A phenylalanine sits on a helix at the heart of this site, with acidic side chains to one side and a largely nonpolar patch to the other. It belongs to the target, a bacterial PIN domain-containing protein, which a 74-residue minibinder met with its first and third helices.

Target sequence: MEFYAAIDTNVLISALLSKNEDSPTVKILEAVFDGKIIPLYHKDILAEYDEVLHRDKFHLQEKVVHTVLLAIQQYGIEVFPQSTGIILADMDDLIFYEVAAEKENEGAYLVTGNQRHFPMKDFIVTPAKMIKIIENEI

Starting binder: QSSMTFSERRIRRLILRFLRRVARKSRDSRNAARIQEIIDELRAIVEDEDVRHDDVLDRFAADMEEIRELLAQD

Predicted complex (target, then binder):
């Protein structure tokens, strides 16, 4: 079974930097490349991925960043969400919330390590929770 | 005598997972045989530790573009 998800930028950062092959964020990225997770995106999400993943402090190679973004776009779904009118502490997070919320009725999730940045919603899950959801689909 | 970092090994393993997905998604294409040839050649490159990391990534990007063009003919 395939799962739709908007993926918070910090999840991608963690997946690319972690030396632990068993970390939940690494497993999220593996699921994206496997096709178990179909990433939901918007041009503003891709712009944030591009800006943040290229920050010097992460020391990520340009071609690695390009490879990951290519994979996301190749089989991901571009979503044009309606405005929710919600106010978040960091309004840069809003696009992630709205993309996932647009597809919530289709079973979409928002995968984030910082649930407290968002309203309390069942579709907003940590990487570890998302991996448990995927693994229960035997 | 190649020496790969953990991050280089991770991205190669991710690419191999992706190629299995591309093969599955392409099996009903009118160009399935050509696409499989591209995938087989690319997999060999990705698995060869003597191929430079940058060259693996350049070849991946080029081959995905060619596969996308072949799929568009369906």
């Amino acid at each position: 079974m395939e799962f739709y998800a908007a993926i918070d930028t910090n999840v991608l950062i963690s997946a690319l930097l972690s030396k632990n092959e068993d970390s939940p964020t690494v497993k999220i990225l593996e699921a994206v490349f496997d096709g178990k997770i179909i990433p939901l995106y918007h041009k503003d999400i891709l712009a944030e991925y591009d800006e943040v993943l290229h920050r010097d402090k992460f020391h990520l190679q340009e071609k690695v960043v390009h490879t990951v973004l290519l994979a996301i776009q190749q089989y991901g779904i571009e979503v044009f969400p309606q405005s929710t009118g919600i106010i978040l502490a960091d309004m840069d997070d809003l696009i992630f919330y709205e993309v996932a919320a647009e597809k919530e009725n289709e079973g979409a999730y928002l995968v984030t390590g910082n649930q407290r940045h968002f309203p309390m919603k069942d579709f907003i899950v940590t990487p570890a929770k998302m991996i448990k959801i995927i693994e229960n689909e035997i | 005598q190649s020496s790969m970092t953990f991050s280089e090994r991770r991205i190669r393993r991710l690419i191999l997972r992706f190629l299995r997905r591309v093969a599955r998604k392409s099996r009903d294409s009118r160009n399935a045989a050509r696409i499989q040839e591209i995938i087989d050649e690319l997999r060999a490159i990705v698995e060869d530790e003597d191929v430079r990391h940058d060259d693996v990534l350049d070849r991946f990007a080029a081959d995905m573009e060619e596969i996308r063009e072949l799929l568009a003919q369906d």

All the structures and outcomes here are model predictions, and none has been checked by experiment. Each variant was made from the best design so far, called the reference, and compared with it. Mutations always refer to the binder.

## Leucine 57 to lysine

Leu57, on helix 3, rested against the target's Lys63 and Val64. Mutating it to lysine was predicted to be highly unfavorable for binding. The lysine only grazed the target's His66, and the binder settled into a different position. A positive charge beside Lys63 was probably a poor substitute for a nonpolar contact.

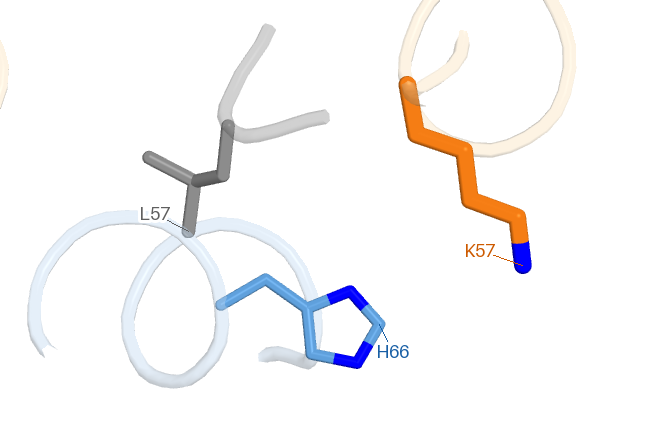
Leucine 57 to lysine near target His66, with the old binder overlaid on the new pose, the old side chain gray, the new one orange and target residues blue. Here and below, any dashes link polar atoms that lie close in one sampled model; the text counts only contacts that most of the models share.

## Arginine 13 to lysine, phenylalanine 60 to tryptophan

Arg13 formed a salt bridge with the target's Glu21, and Phe60 lay against its Thr67 and Leu70. Once both mutations were introduced, the modelled interaction weakened sharply. Lys13 kept the bridge. Trp60 additionally reached the target's Phe33, that central phenylalanine, and Ala71, while binder Arg17 and Phe18 lost Phe33. The larger ring may have crowded helix 1, though it was not tried alone.

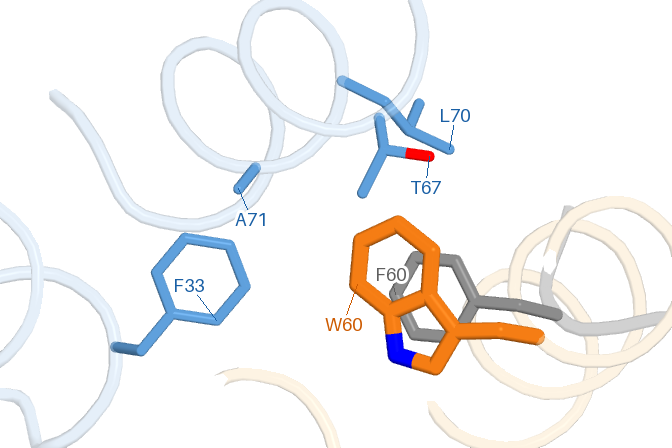
Phenylalanine 60 to tryptophan, with target Phe33, Thr67, Leu70 and Ala71.

## Leucine 57 to isoleucine, arginine 68 to proline

Leu57 touched the target's Lys63 and Val64, while Arg68 just brushed its Gln74. With these mutations, recognition was expected to deteriorate. Ile57 kept only Lys63, and binder Phe18 lost the target's Phe33 and Ala71. Isoleucine may fit less well than leucine, or proline may have disturbed helix 3.

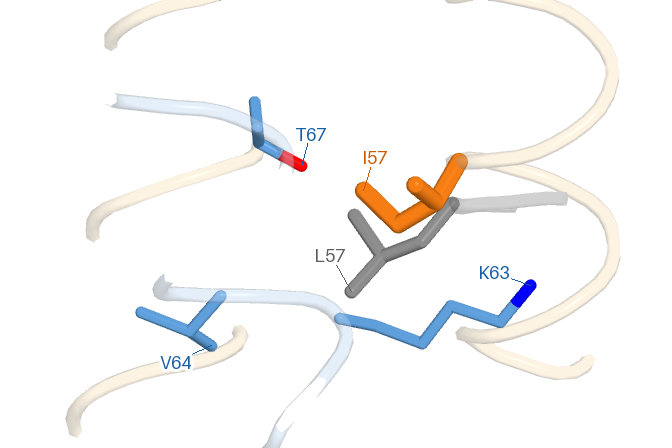
Leucine 57 to isoleucine, with target Lys63, Val64 and Thr67.

## Phenylalanine 6 to tryptophan, arginine 10 to glutamate

Phe6 leaned on the target's Ser18 and Lys19. Arg10 hydrogen-bonded to the target backbone at Ala15 and Ser18, paired with Glu21 and touched Val26. The two mutations were computed to be very unfavorable for binding. Neither new residue held a lasting contact. Glutamate cannot donate those hydrogen bonds and would repel Glu21, a plausible cause, although the tryptophan may have contributed.

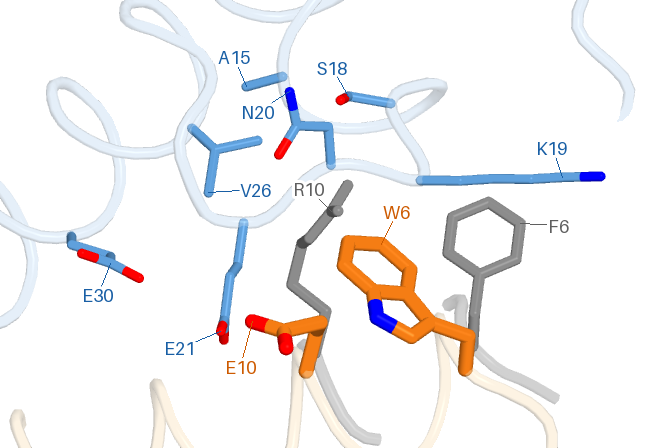
Phenylalanine 6 to tryptophan and arginine 10 to glutamate, with target Ala15, Ser18, Lys19, Glu21 and Val26.

## Phenylalanine 60 to methionine

Phe60 covered the target's Thr67 and Leu70. With methionine in its place, the predicted interaction weakened. Met60 kept only Thr67, which binder Ile11 and Ile15 no longer touched. Taken with the tryptophan variant, this suggests that phenylalanine's size and shape helped seat both helices.

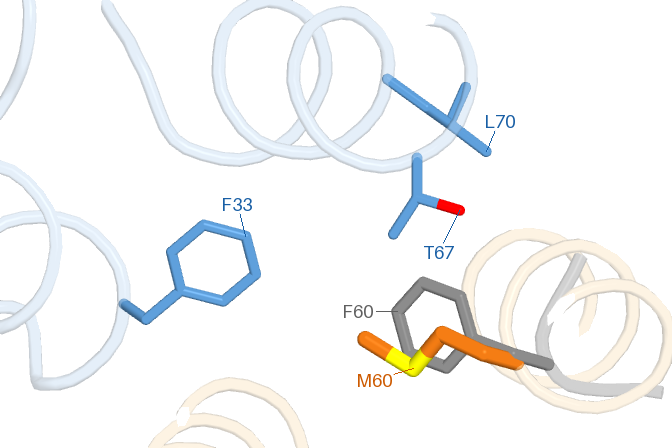
Phenylalanine 60 to methionine, with target Phe33, Thr67 and Leu70.

## Glutamate 8 to valine, arginine 21 to lysine

Glu8 skimmed the target's Gln61. Arg21 hydrogen-bonded to the target backbone at Val32 and lay along Asp34, Gly35 and Tyr75. Making both mutations caused a steep decline in predicted recognition. Val8 remained marginal, Lys21 lost Val32 and Asp34, and binder Arg24 lost its backbone hydrogen bond to Asp34. Lysine perhaps kept the charge without the bond that compensated for confining it, but its effect was not isolated.

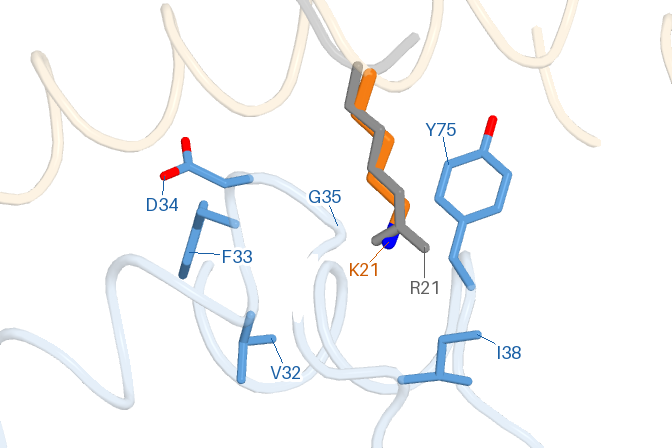
Arginine 21 to lysine, with target Val32, Asp34, Gly35 and Tyr75.

## Arginine 17 to leucine

Arg17, on helix 1, lay across the target's Glu30, Phe33 and Asp34, forming salt bridges with the acids. Mutating it to leucine was predicted to be favorable for binding, and this variant became the reference. Leucine touched the same residues, while binder Arg20 picked up a salt bridge with Asp34. A compact, helix-favoring nonpolar residue probably suited Phe33, and exposed salt bridges often contribute little because water competes for the charges.

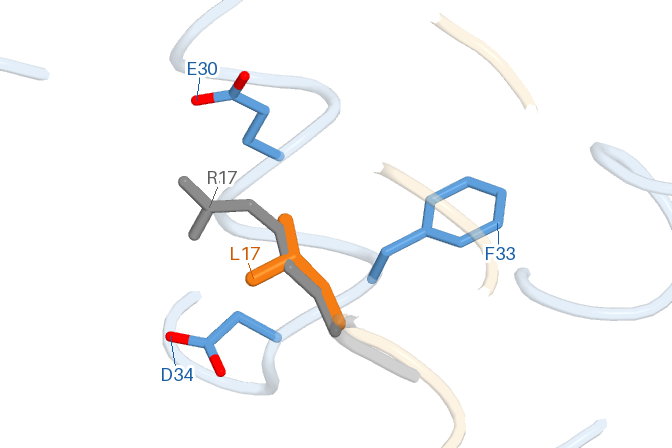
Arginine 17 to leucine, with target Glu30, Phe33 and Asp34.

## Isoleucine 15 to asparagine, arginine 24 to lysine

Ile15 touched the target's Thr67, and Arg24 held its Asp34 by a salt bridge and a backbone hydrogen bond. Once these mutations were in, the computed interaction became much weaker. Asn15 made only glancing contacts, Lys24 made none that lasted, and binder Leu17 lost Phe33 and Asp34. Either a polar group in the nonpolar patch or the loss of arginine's grip could have been responsible.

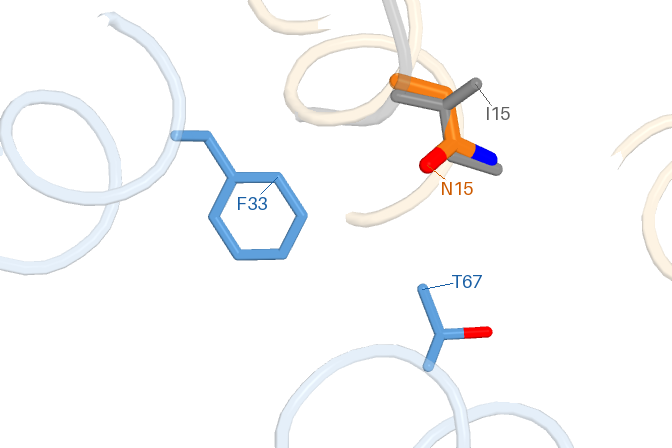
Isoleucine 15 to asparagine, with target Phe33 and Thr67.

## Arginine 21 to leucine, alanine 61 to leucine

Arg21 bonded to the target's Val32 backbone and touched Asp34, Gly35 and Tyr75, while Ala61 scarcely reached its Leu70. With both leucines, recognition was expected to improve, and the pair was carried into the reference. Leu21 gave up the hydrogen bond but kept the other contacts, and Leu61 settled against the target's Lys63 and His66. Added nonpolar contact is a likely reason, though neither mutation can be credited alone.

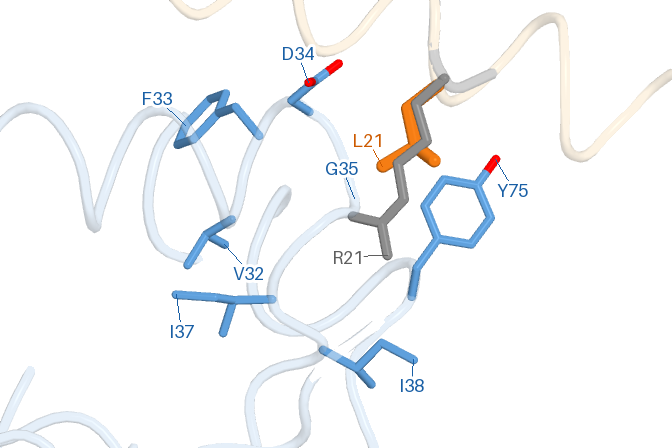
Arginine 21 to leucine, with target Val32, Asp34, Gly35 and Tyr75.

## Arginine 10 to lysine

Arg10 engaged the target's Ala15, Ser18, Glu21 and Val26. Lysine here was predicted to be roughly neutral for binding and was not kept. It lost the Glu21 salt bridge but hydrogen-bonded to the target backbone at Ala15, Leu16 and Ser18. Either positive side chain could apparently serve these carbonyls.

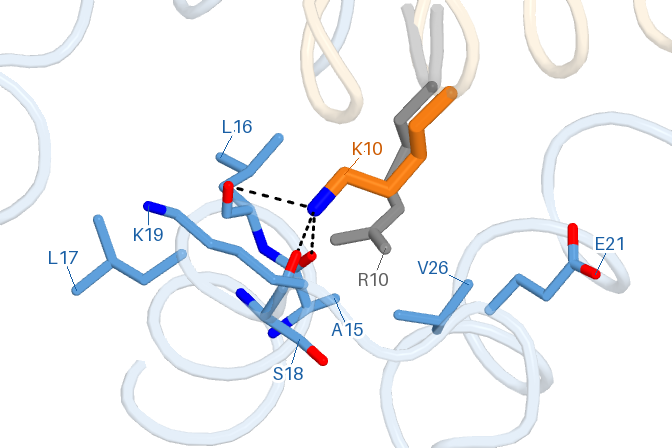
Arginine 10 to lysine, with target Ala15, Leu16, Ser18, Glu21 and Val26.

## Methionine 4 to lysine

Met4, in the binder's opening loop, had no persistent contact with the target. After mutation to lysine, the modelled interaction was essentially unaltered. Lys4 also stayed clear of the target, which probably explains the tolerance.

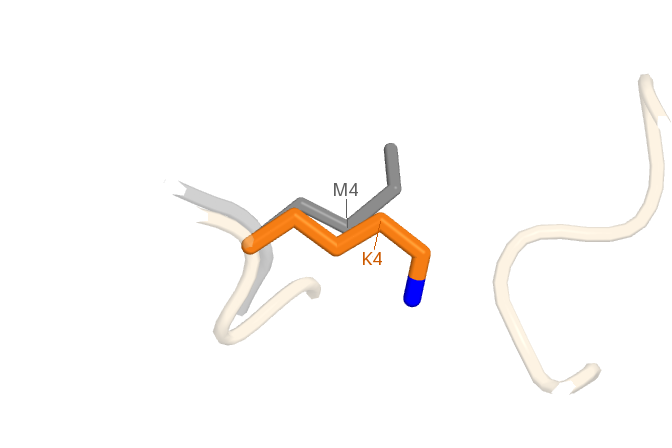
Methionine 4 to lysine, with no target residue near enough to draw.

## Histidine 53 to leucine

His53, on helix 3, hydrogen-bonded to the target's Gln61. With leucine there, recognition was expected to continue much as before. Leu53 only brushed Gln61, suggesting that this peripheral bond added little.

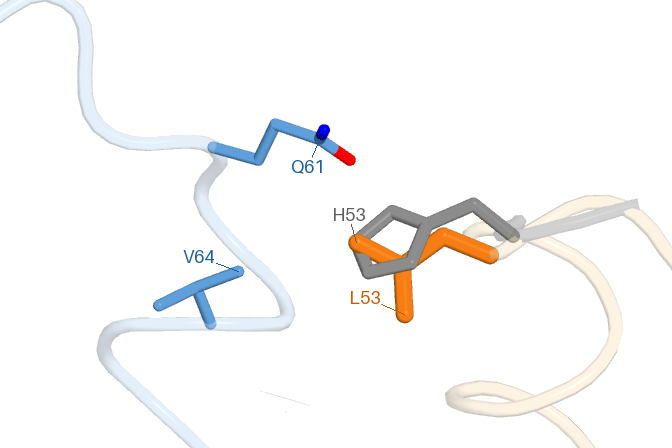
Histidine 53 to leucine, with target Gln61 and Val64.

## Serine 7 to phenylalanine

Ser7 made slight contact with the target's Leu16. Phenylalanine was computed to be about neutral for binding. Its ring met the target's Leu17 and Lys19, while binder Asp54 lost its salt bridge with Lys63. The gains and losses may have cancelled.

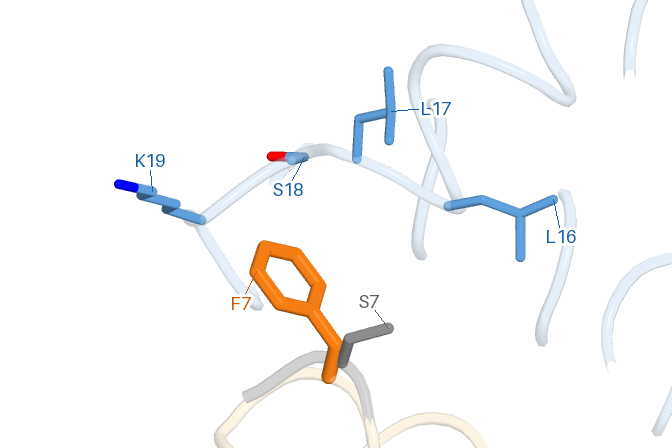
Serine 7 to phenylalanine, with target Leu16, Leu17, Ser18 and Lys19.

## Arginine 10 to lysine, aspartate 48 to asparagine

Arg10 bound the target's backbone and Glu21, whereas Asp48 sat in a loop with no regular target contact. Once both were mutated, the predicted interaction persisted with little change. Lys10 again bonded to the backbone, and Asn48 was probably too remote to matter.

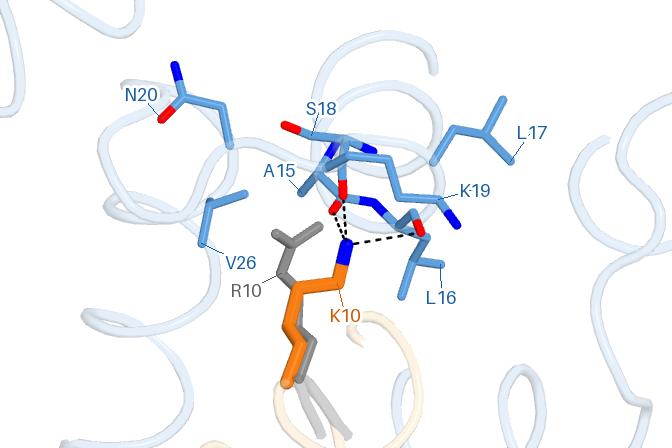
Arginine 10 to lysine, with target Ala15, Leu16, Ser18 and Val26.

## Arginine 10 to lysine, arginine 52 to proline

Here the mutation of backbone-binding Arg10 came with one at Arg52, a loop residue that did not engage the target. Recognition was expected to stay about level. Lys10 behaved as before, Pro52 remained off the interface, and binder His53 lost its bond to the target's Gln61, another hint that it was dispensable.

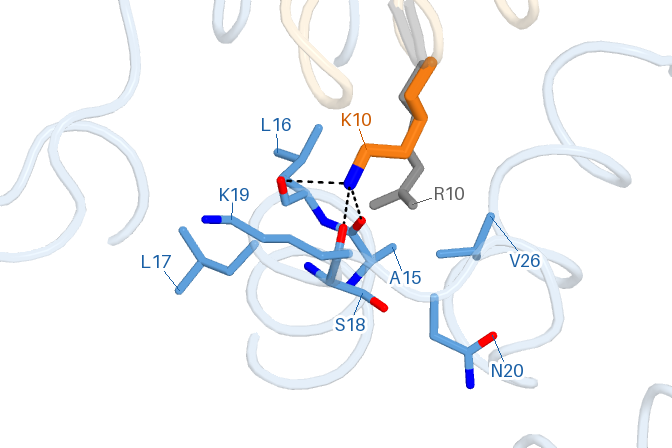
Arginine 10 to lysine, beside target Ala15, Leu16, Ser18 and Val26.

## Leucine 21 to serine, leucine 61 to valine

Leu21 lay against the target's Asp34, Gly35 and Tyr75, and Leu61 against its Lys63 and His66. Together, the mutations were predicted to be unfavorable for binding. Ser21 gained a hydrogen bond to Tyr75 but lost Gly35, and Val61 kept only His66. Leucine's nonpolar bulk seems to have mattered at one or both positions.

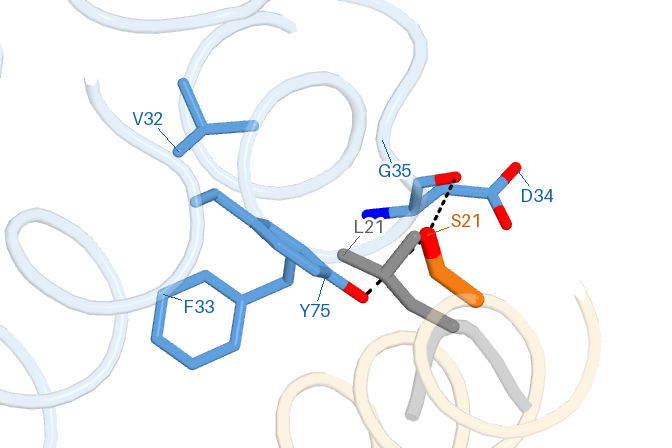
Leucine 21 to serine, with target Asp34, Gly35 and Tyr75.

## Serine 3 to proline, arginine 10 to lysine

Ser3 had no stable target contact, while Arg10 held the target's Ala15, Ser18 and Glu21. With both mutations introduced, the computed interaction remained about the same. Pro3 stayed off the interface and Lys10 repeated its backbone bonds, probably standing in for arginine again.

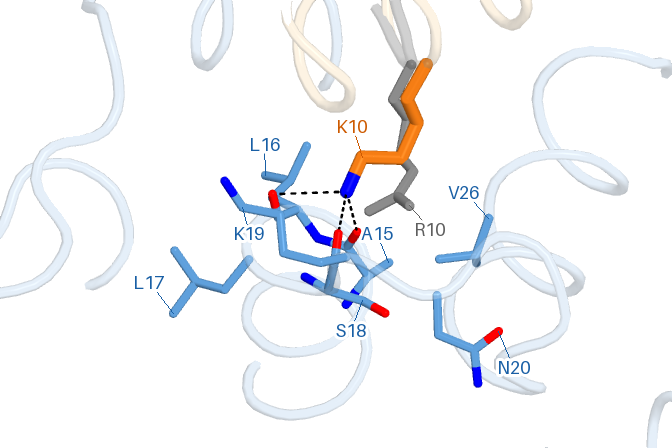
Arginine 10 to lysine, near target Ala15, Leu16, Ser18 and Val26.

## What this target wants

The best design carried three mutations: arginine 17, arginine 21 and alanine 61, each to leucine. It was predicted to bind better than the start, with a confidently modelled interface.

Final binder: QSSMTFSERRIRRLILLFLRLVARKSRDSRNAARIQEIIDELRAIVEDEDVRHDDVLDRFLADMEEIRELLAQD

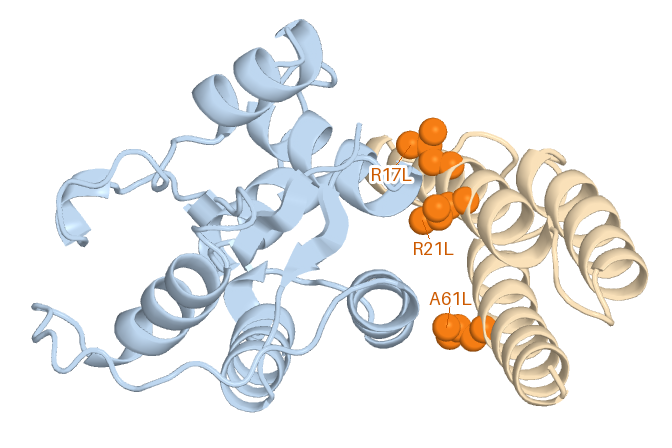
The final complex, with the target pale blue, the binder pale orange and the mutated side chains as orange spheres.

The predictions favor a nonpolar face on helix 1, with binder Leu14, Leu17 and Phe18 around the target's Phe33, and Leu21 against its Gly35 and Tyr75. On helix 3, they favor Leu57 and Leu61 near the target's Lys63, and Phe60 over its Thr67. The evidence for positions 21 and 61 came only from paired mutations.

At the edges, the favored designs placed arginine or lysine at position 10, facing the target's backbone carbonyls, and Arg20 and Arg24 beside its Asp34. Position 7, His53 and the loop positions tried were tolerant, but offered no clear gain.

The predictions argue against lysine at 57 and methionine at 60. Less certainly, since each came with another mutation, they discourage an acid at 10, asparagine at 15, lysine or serine at 21, lysine at 24 and tryptophan at 60.